# Tuning a nanobody against pyridoxamine 5'-phosphate oxidase

The starting design is a nanobody that lays its three CDR loops and part of its framework against a mostly helical patch of pyridoxamine 5'-phosphate oxidase from Gammaproteobacteria. All structures and binding effects here are computed, not measured.

Target sequence: MPKRMSISERESFLSEVQVGIVGIDEKKRSPRIVPLWYSFDPNIGITIIVKESSKKLKLLKLAMRFSICVQKATLPYKHVSVQGPIVDIRPCDDLIDLSKMVYRYMGDVAGTEYLNERSPEKSVVLVMKPEKWITADYT

Starting nanobody: QVQLAESGGGLVQPGGSLRLSCSASGGSSDIIGSGWYRQAPGKQRELVASIYGAGDPKTNYADSVKGRFTISRDNVEKRVYLEMNNLKPEDTAVYYCNAVTRSSNYWGQGTQVTVSS

Predicted starting complex, target first:
């Protein structure tokens, strides 16, 4: 039987660099499921960044909530699913918000190249406050 | 912890120049990007200029300051500069330095720039 994670264990797991599978309500259809980069800070919540023109942003603004699932895809398996309300929506700042996310996932060299070569596009930061957790640790 | 200190603000006439400096200490080798922000009375804080990336850094400027302001950094002295030329009354604000690490970002306490005849 898998073990439930403690608060510190689930927060540590979310802090690892892993792609989050985000679920967004779509009223007359199954939820939209998309892979996204995310960051986690226990004092702030779960942060995602989406393009201003995206359908994802429209759906997120209508729902004002989302779910995210993060998993370890190699043995021993672990996963954390968490959902909650969106508590902050604001324009993305390329230095404060975007660069941190890029460097988190790509590292210094590849991240710098990405930031230097990307087309300027407006993005939006959304922060979700974790409300309900589902965890499993198969260690 | 990164600690930032700004200097170089002051009172200047329209058309004048100022050079702001931001020094970093306490883990300054972890800094991957820096920027200057400003906040005028009654307005939201806005990005003025940023510089980030190792090796071949990328700089960005607010449209309102392009061609007049230049951001630069000195990796040996761990300083970031904002050269401000052809200053206008609308540039009047408190200017803040920001430095970004992989885990967080840090602010200085700000330096006042006043452009007045």
């Amino acid at each position: 039987m898998p073990k439930r994670m403690s608060i510190s264990e689930r927060e540590s797991f979310l802090s690892e660099v892993q792609v989050g599978i985000v679920g967004i309500d779509e009223k007359k259809r199954s939820p939209r499921i998309v892979p996204l980069w995310y960051s986690f800070d226990p004092n702030i919540g779960i942060t995602i960044i989406v393009k201003e023109s995206s359908k994802k942003l429209k759906l997120l603004k209508l729902a004002m909530r989302f779910s995210i699932c993060v998993q370890k895809a190699t043995l021993p398996y672990k996963h954390v699913s968490v959902q909650g309300p969106i508590v902050d929506i604001r324009p993305c700042d390329d230095l404060i918000d975007l660069s941190k996310m890029v460097y988190r996932y790509m590292g210094d060299v590849a991240g710098t190249e990405y930031l230097n070569e990307r087309s300027p596009e407006k993005s939006v930061v959304l922060v979700m406050k974790p409300e309900k957790w589902i965890t499993a640790d198969y260690t | 912890q990164v600690q930032l200190a700004e200097s170089g603000g002051g009172l200047v006439q329209p058309g004048g120049s100022l050079r702001l400096s931001c020094s970093a200490s306490g883990g300054s080798s972890d800094i991957i990007g820096s920027g200057w922000y400003r906040q005028a009375p009654g307005k939201q804080r806005e990005l003025v200029a940023s510089i980030y990336g190792a090796g071949d850094p990328k700089t960005n400027y607010a449209d309102s300051v392009k061609g007049r302001f230049t951001i630069s950094r000195d990796n040996v002295e761990k300083r970031v500069y904002l050269e401000m030329n052809n200053l206008k009354p609308e540039d009047t604000a408190v200017y803040y330095c920001n430095a970004v690490t992989r885990s967080s970002n840090y602010w200085g306490q700000g330096t006042q720039v006043t452009v007045s005849s």

Numbering is sequential along each chain, and residues belong to the nanobody unless marked as the target's. Ser50, Tyr52 and Val100 surround target Leu95, while Tyr37, Asn98 and Trp107 cover target Ile96. Ile32 and the Gly53 backbone meet target Tyr103, and Arg102 forms a salt bridge with target Asp108. Each variant is built on and compared with the best design so far, called the template.

## K58R

Lys58 in CDR2 rests against target Asn116. What does arginine do in its place?

Result: Predicted binding is about the same, so lysine stays. Arg58 touches target Leu115 and hydrogen-bonds to its backbone, apparently an even trade for the old contact.

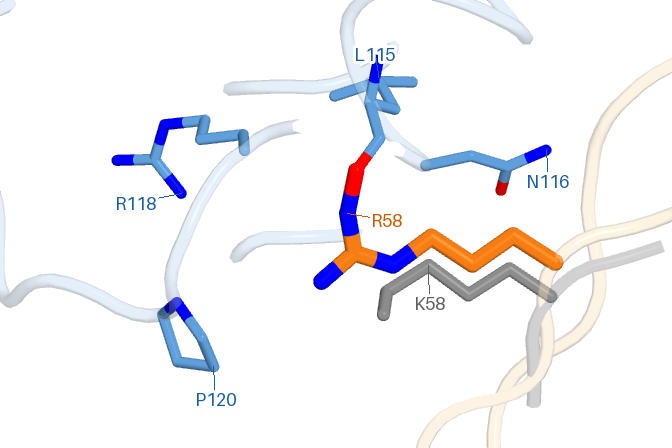
K58R, with the old side chain in gray, the new one in orange, and target Leu115, Asn116, Arg118 and Pro120 in blue. Dashes in these pictures mark polar contacts in a single prediction; some don't hold up in repeat predictions, and the text doesn't count them.

## G33A

Gly33 in CDR1 only grazes target Leu95. Does adding a methyl group matter?

Result: Computed binding goes up, and G33A enters the template. Ala33 lightly touches target Leu95 and Tyr103, while Ile32 gains contact with target Asp108 and Leu47 with target Leu95. Alanine may fill a small gap or steady the loop.

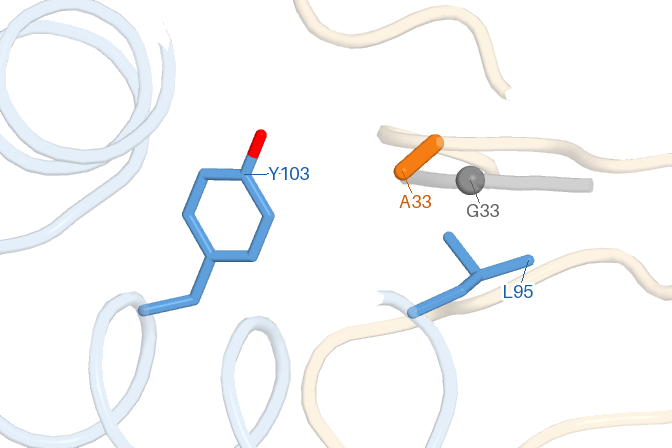
G33A beside target Leu95 and Tyr103.

## Y52N

Tyr52 in CDR2 lies across target Leu95, Ser99 and Leu115. How does the smaller, polar asparagine compare?

Result: Predicted binding is weaker. Asn52 only brushes those residues and target Tyr103. Ala33 settles against that tyrosine, but the Arg102 salt bridge disappears. The ring at 52 probably covers nonpolar surface that a short amide cannot.

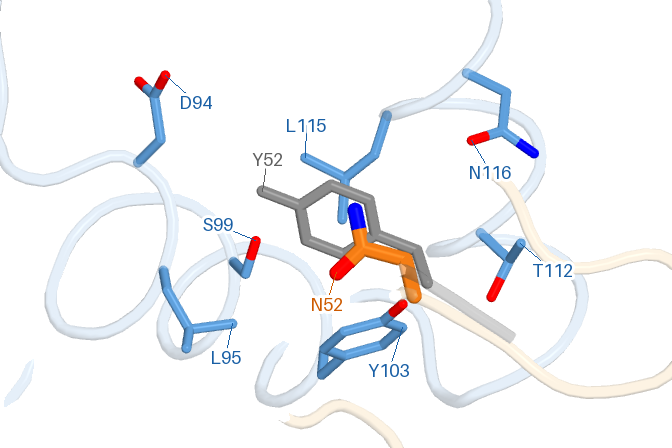
Y52N with target Leu95, Ser99, Tyr103 and Leu115.

## G35D

Gly35 in CDR1 makes marginal contact with target Leu95. What happens with aspartate there?

Result: The predicted loss is large, and no reliable pose emerges. A carboxylate may lack both room and polar partners beside the target's leucine.

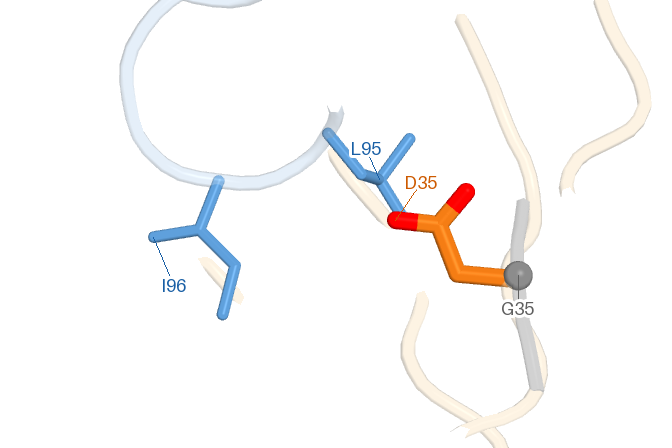
G35D laid onto the template's pose, near target Leu95 and Ile96.

## N98E

Asn98 in CDR3 sits against target Ile96. How does the longer, negatively charged glutamate fare?

Result: Computed binding drops sharply, leaving the nanobody's placement uncertain. Stripping water from a charge next to a hydrophobic side chain is a plausible cost.

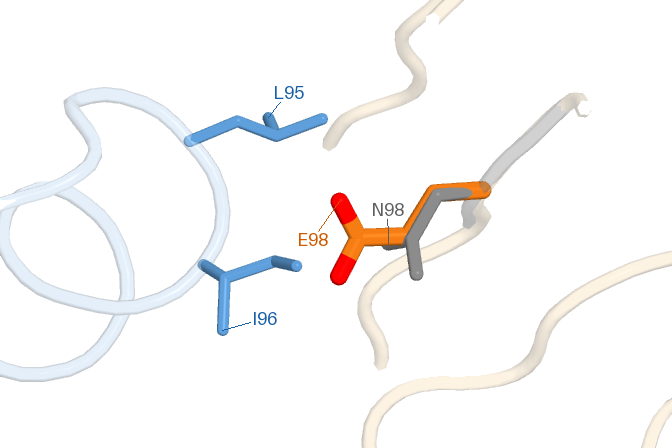
N98E overlaid on the template's pose, with target Leu95 and Ile96.

## A33L

Ala33 lightly touches target Leu95 and Tyr103. What does leucine's larger hydrophobic side chain do here?

Result: Predicted binding is far weaker, with no convincing arrangement of the complex. The space that accepts a methyl group seems too tight for leucine.

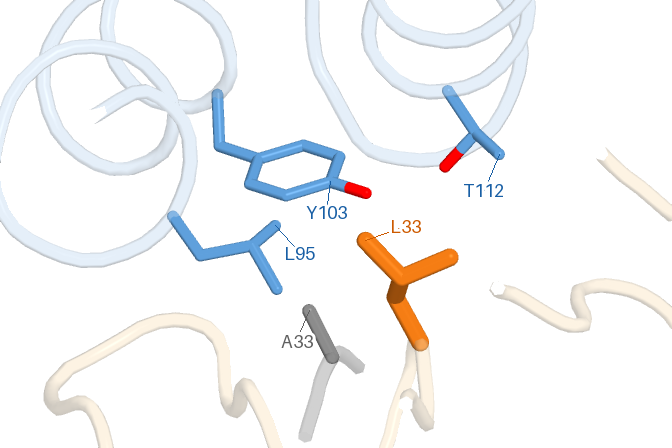
A33L among target Leu95, Tyr103 and Thr112.

## I32K/G35L

In CDR1, Ile32 contacts target Tyr103 and Asp108, and Gly35 skims target Leu95. What if they become lysine and leucine?

Result: The pair brings a large predicted loss and no trustworthy pose. Although lysine could complement target Asp108, leucine may crowd position 35. Neither mutation is tested alone, so the cause stays open.

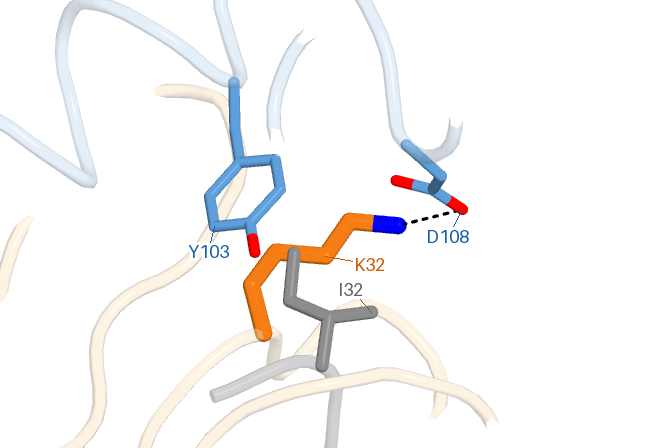
I32K beside target Tyr103 and Asp108.

## I32A/G35R

What about shrinking Ile32, which touches target Tyr103 and Asp108, to alanine while arginine replaces Gly35 near target Leu95?

Result: Computed binding falls steeply, and the model cannot place the nanobody with confidence. Every replacement tried for Gly35 fits a need for very little bulk, though trimming Ile32 could also contribute here.

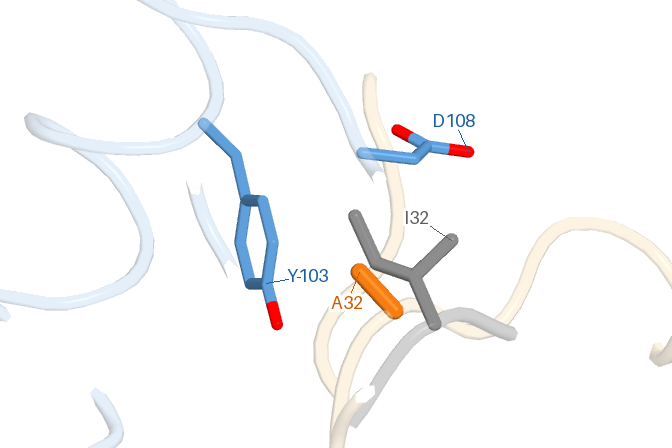
I32A laid onto the template's pose, with target Tyr103 and Asp108.

## I32Q/S34G

Ile32 leans on target Tyr103 and Asp108, while nearby Ser34 just reaches target Leu95. How do glutamine and glycine compare?

Result: Predicted binding holds level, and the template is unchanged. Gln32 keeps both contacts and adds a hydrogen bond to target Asp108, while Gly34 remains peripheral. Ser50 replaces Leu47 against target Leu95, and Arg102 gains contact with target Tyr103. These shifts may cancel out.

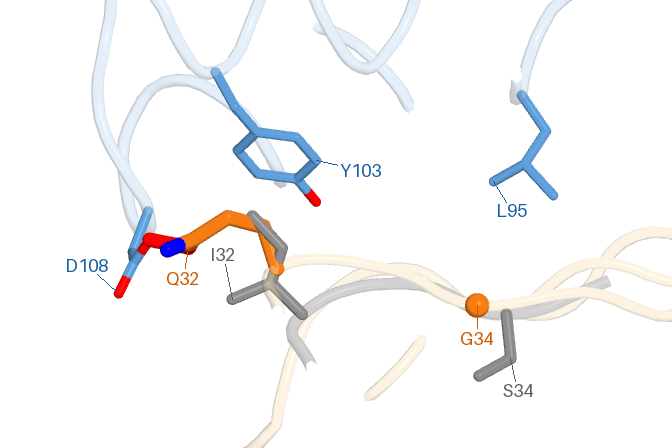
I32Q/S34G with target Leu95, Tyr103 and Asp108.

## A33W

Ala33 has only slight contact with target Leu95 and Tyr103. What follows from putting an aromatic tryptophan there?

Result: Predicted binding is much weaker, and the pose is unresolved. Together with A33L, this suggests a size limit that hydrophobic character cannot overcome.

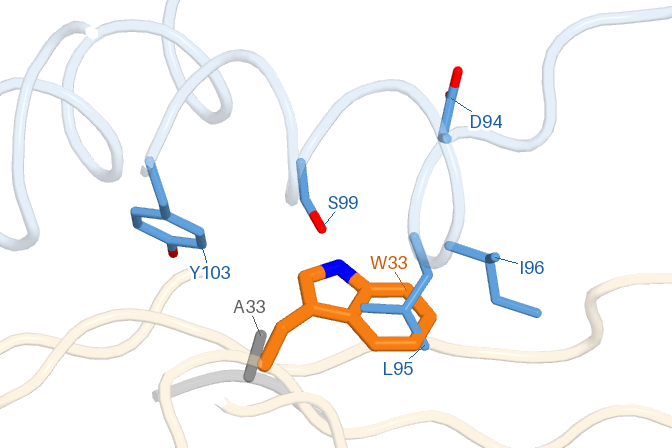
W33 from A33W, overlaid on the template's pose near target Leu95, Ile96, Ser99 and Tyr103.

## N98K

Asn98 presents a neutral amide to target Ile96. How does a positively charged lysine behave there?

Result: A large predicted loss follows, without a dependable complex. Since both charges fare poorly, the likely trouble is extra length or charge of either sign beside the target's isoleucine.

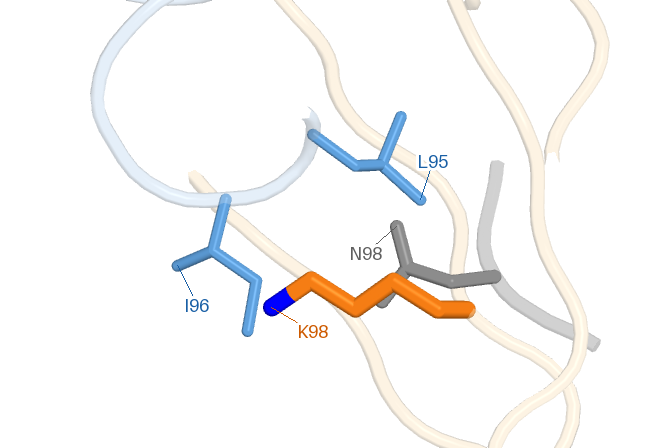
N98K next to target Leu95 and Ile96.

## R102Y/S103T

In CDR3, Arg102 forms the salt bridge to target Asp108, and Ser103 grazes target Lys100. What do tyrosine and threonine change?

Result: Predicted binding is stronger, and both mutations join the template. Tyr102 lies against target Tyr103 and hydrogen-bonds to the backbone of target Asp108, while Thr103 still only grazes target Lys100. The backbones of Gly53 and Ala54 gain hydrogen bonds to target Tyr103 and Asp108, respectively. Ring packing and a better-seated CDR2 may outweigh the salt bridge, but neither mutation is isolated.

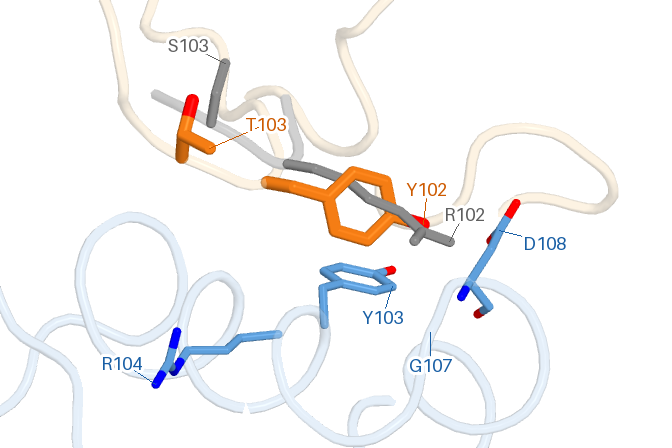
R102Y/S103T with target Tyr103, Arg104, Gly107 and Asp108.

## S34G/V100K

Ser34 brushes target Leu95, and Val100 in CDR3 contacts target Leu95 and Lys100. What happens when they become glycine and lysine?

Result: Computed binding goes far down, with no reliable pose. Lysine at 100 is the likelier cause, since it brings positive charge toward the target's own lysine and S34G is tolerated alongside I32Q. The pairing leaves that unproven.

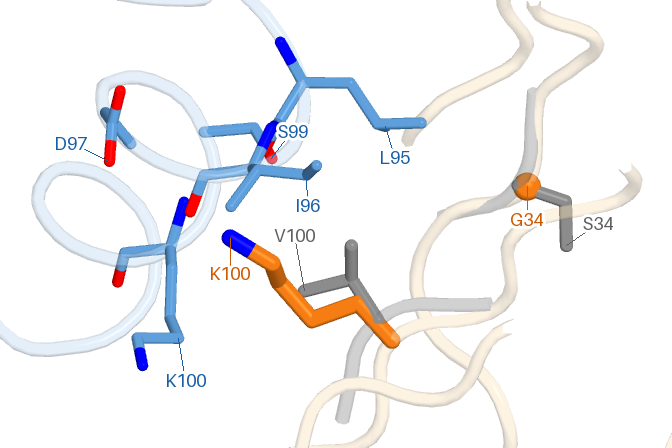
S34G/V100K laid onto the template's pose, near target Leu95, Ile96 and Lys100.

## N105L

Asn105 in CDR3 touches target Ile96 in the template. How does nonpolar leucine suit that neighbor?

Result: The predicted loss is large. Leu105 contacts target Ile96 and Lys100, but Asn98 loses its hold on that isoleucine. Leucine may displace Asn98, though the contacts hardly explain so big a drop.

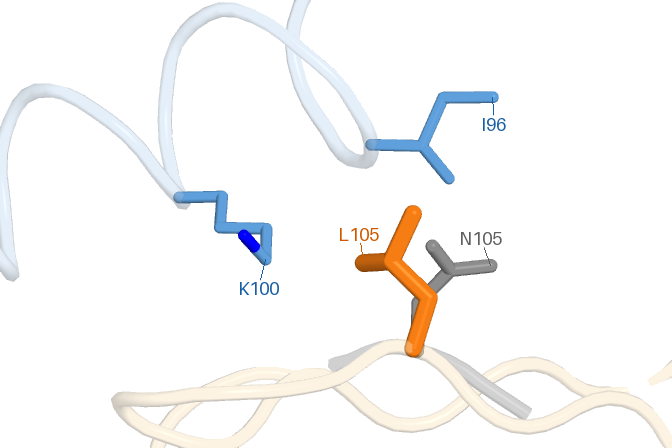
N105L beside target Ile96 and Lys100.

## G53I

Gly53 in CDR2 hydrogen-bonds through its backbone to target Tyr103. What does a branched isoleucine do to this loop?

Result: Predicted binding weakens greatly. Ile53 finds no stable contact, and Tyr52 comes away from target Leu95 and Ser99. Ala54 now rests on target Asp108, its backbone hydrogen bond moving from there to target Thr112. The loop appears to rearrange around the added bulk.

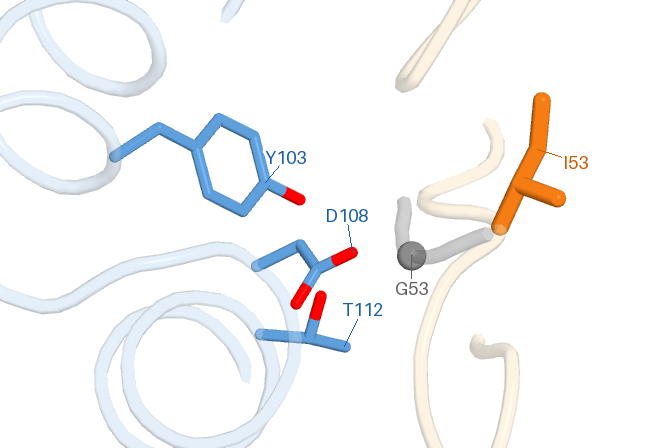
G53I with target Tyr103, Asp108 and Thr112.

## G53E

And if Gly53, with its backbone bond to target Tyr103, becomes a flexible, charged glutamate?

Result: Computed binding goes down sharply. Glu53 has no lasting partner, Tyr52 loses the same two contacts, and Ala54 touches target Asp108 without its hydrogen bond. Similar damage from such different side chains suggests the loop depends on glycine's size or backbone freedom.

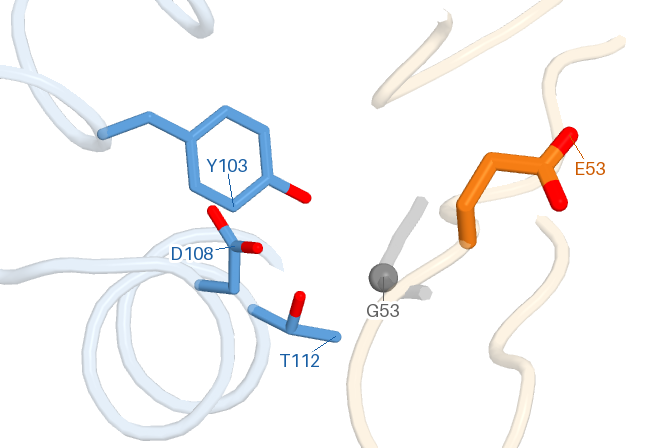
G53E near target Tyr103, Asp108 and Thr112.

## G55K

Gly55, further along CDR2, makes faint contact with target Asp108. What is the effect of lysine here?

Result: It gives a predicted gain, and G55K is carried forward. The Lys55 backbone hydrogen-bonds to target Asp108, and the residue lies against target Val109. Lysine's long hydrocarbon stem may suit the valine. Its charge could also help near the aspartate, though no salt bridge appears.

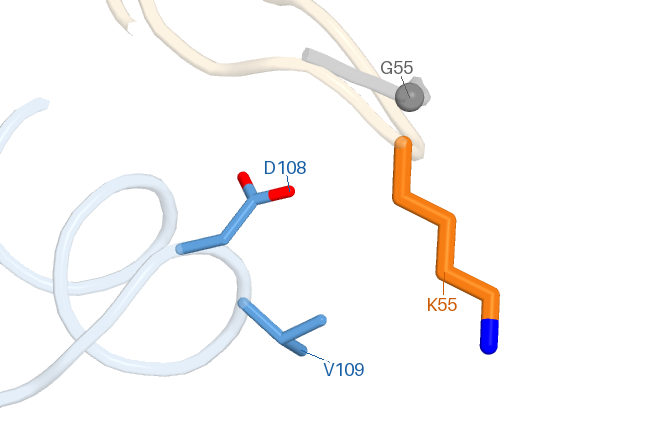
G55K beside target Asp108 and Val109.

## A33G/Y102R

Ala33 skims target Leu95, Ser99 and Tyr103, while Tyr102 engages target Tyr103 and the backbone of target Asp108. What if both revert to their starting residues?

Result: Predicted binding is far weaker, so the template stands. Arg102 regains its salt bridge, but Gly33 brushes only target Leu95, and Leu47 leaves that residue. Target Asp108 loses its Ile32 contact and Ala54 hydrogen bond. The salt bridge seems unable to replace this wider network.

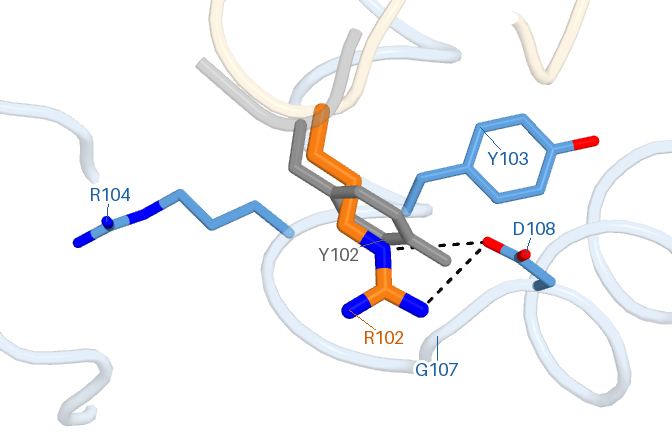
Y102R with target Tyr103, Arg104, Gly107 and Asp108.

## The resulting design

The best design overall carries G33A/G55K/R102Y/S103T. Its predicted binding is far stronger than the starting nanobody's, and its interface is modelled with confidence.

Final nanobody: QVQLAESGGGLVQPGGSLRLSCSASGGSSDIIASGWYRQAPGKQRELVASIYGAKDPKTNYADSVKGRFTISRDNVEKRVYLEMNNLKPEDTAVYYCNAVTYTSNYWGQGTQVTVSS

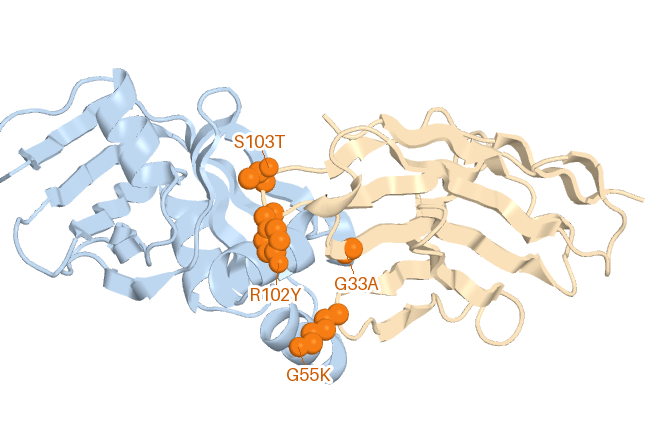
The whole complex, with the target in pale blue, the nanobody in pale orange and the side chains that differ from the start as orange spheres.

## What this target wants

The predictions favor close, uncharged cover for target Leu95 and Ile96. Tyr37 touches both and hydrogen-bonds to target Asp93. Leu47, Val100 and an aromatic Tyr52 surround the leucine, while Asn98, Asn105 and Trp107 meet the isoleucine.

Around target Tyr103 and Asp108, they favor packing combined with backbone hydrogen bonds. These come from Tyr102, introduced together with Thr103, and from the Gly53, Ala54 and Lys55 stretch, whose lysine also reaches target Val109. Position 32 accepts isoleucine, or glutamine when paired with S34G.

Small residues need individual judgment: the models prefer alanine at 33 and glycine at 35 and 53, yet welcome lysine at 55. They argue against bulk at 33, 35 or 53, asparagine at 52, leucine at 105, and long charged side chains at 98 and probably 100.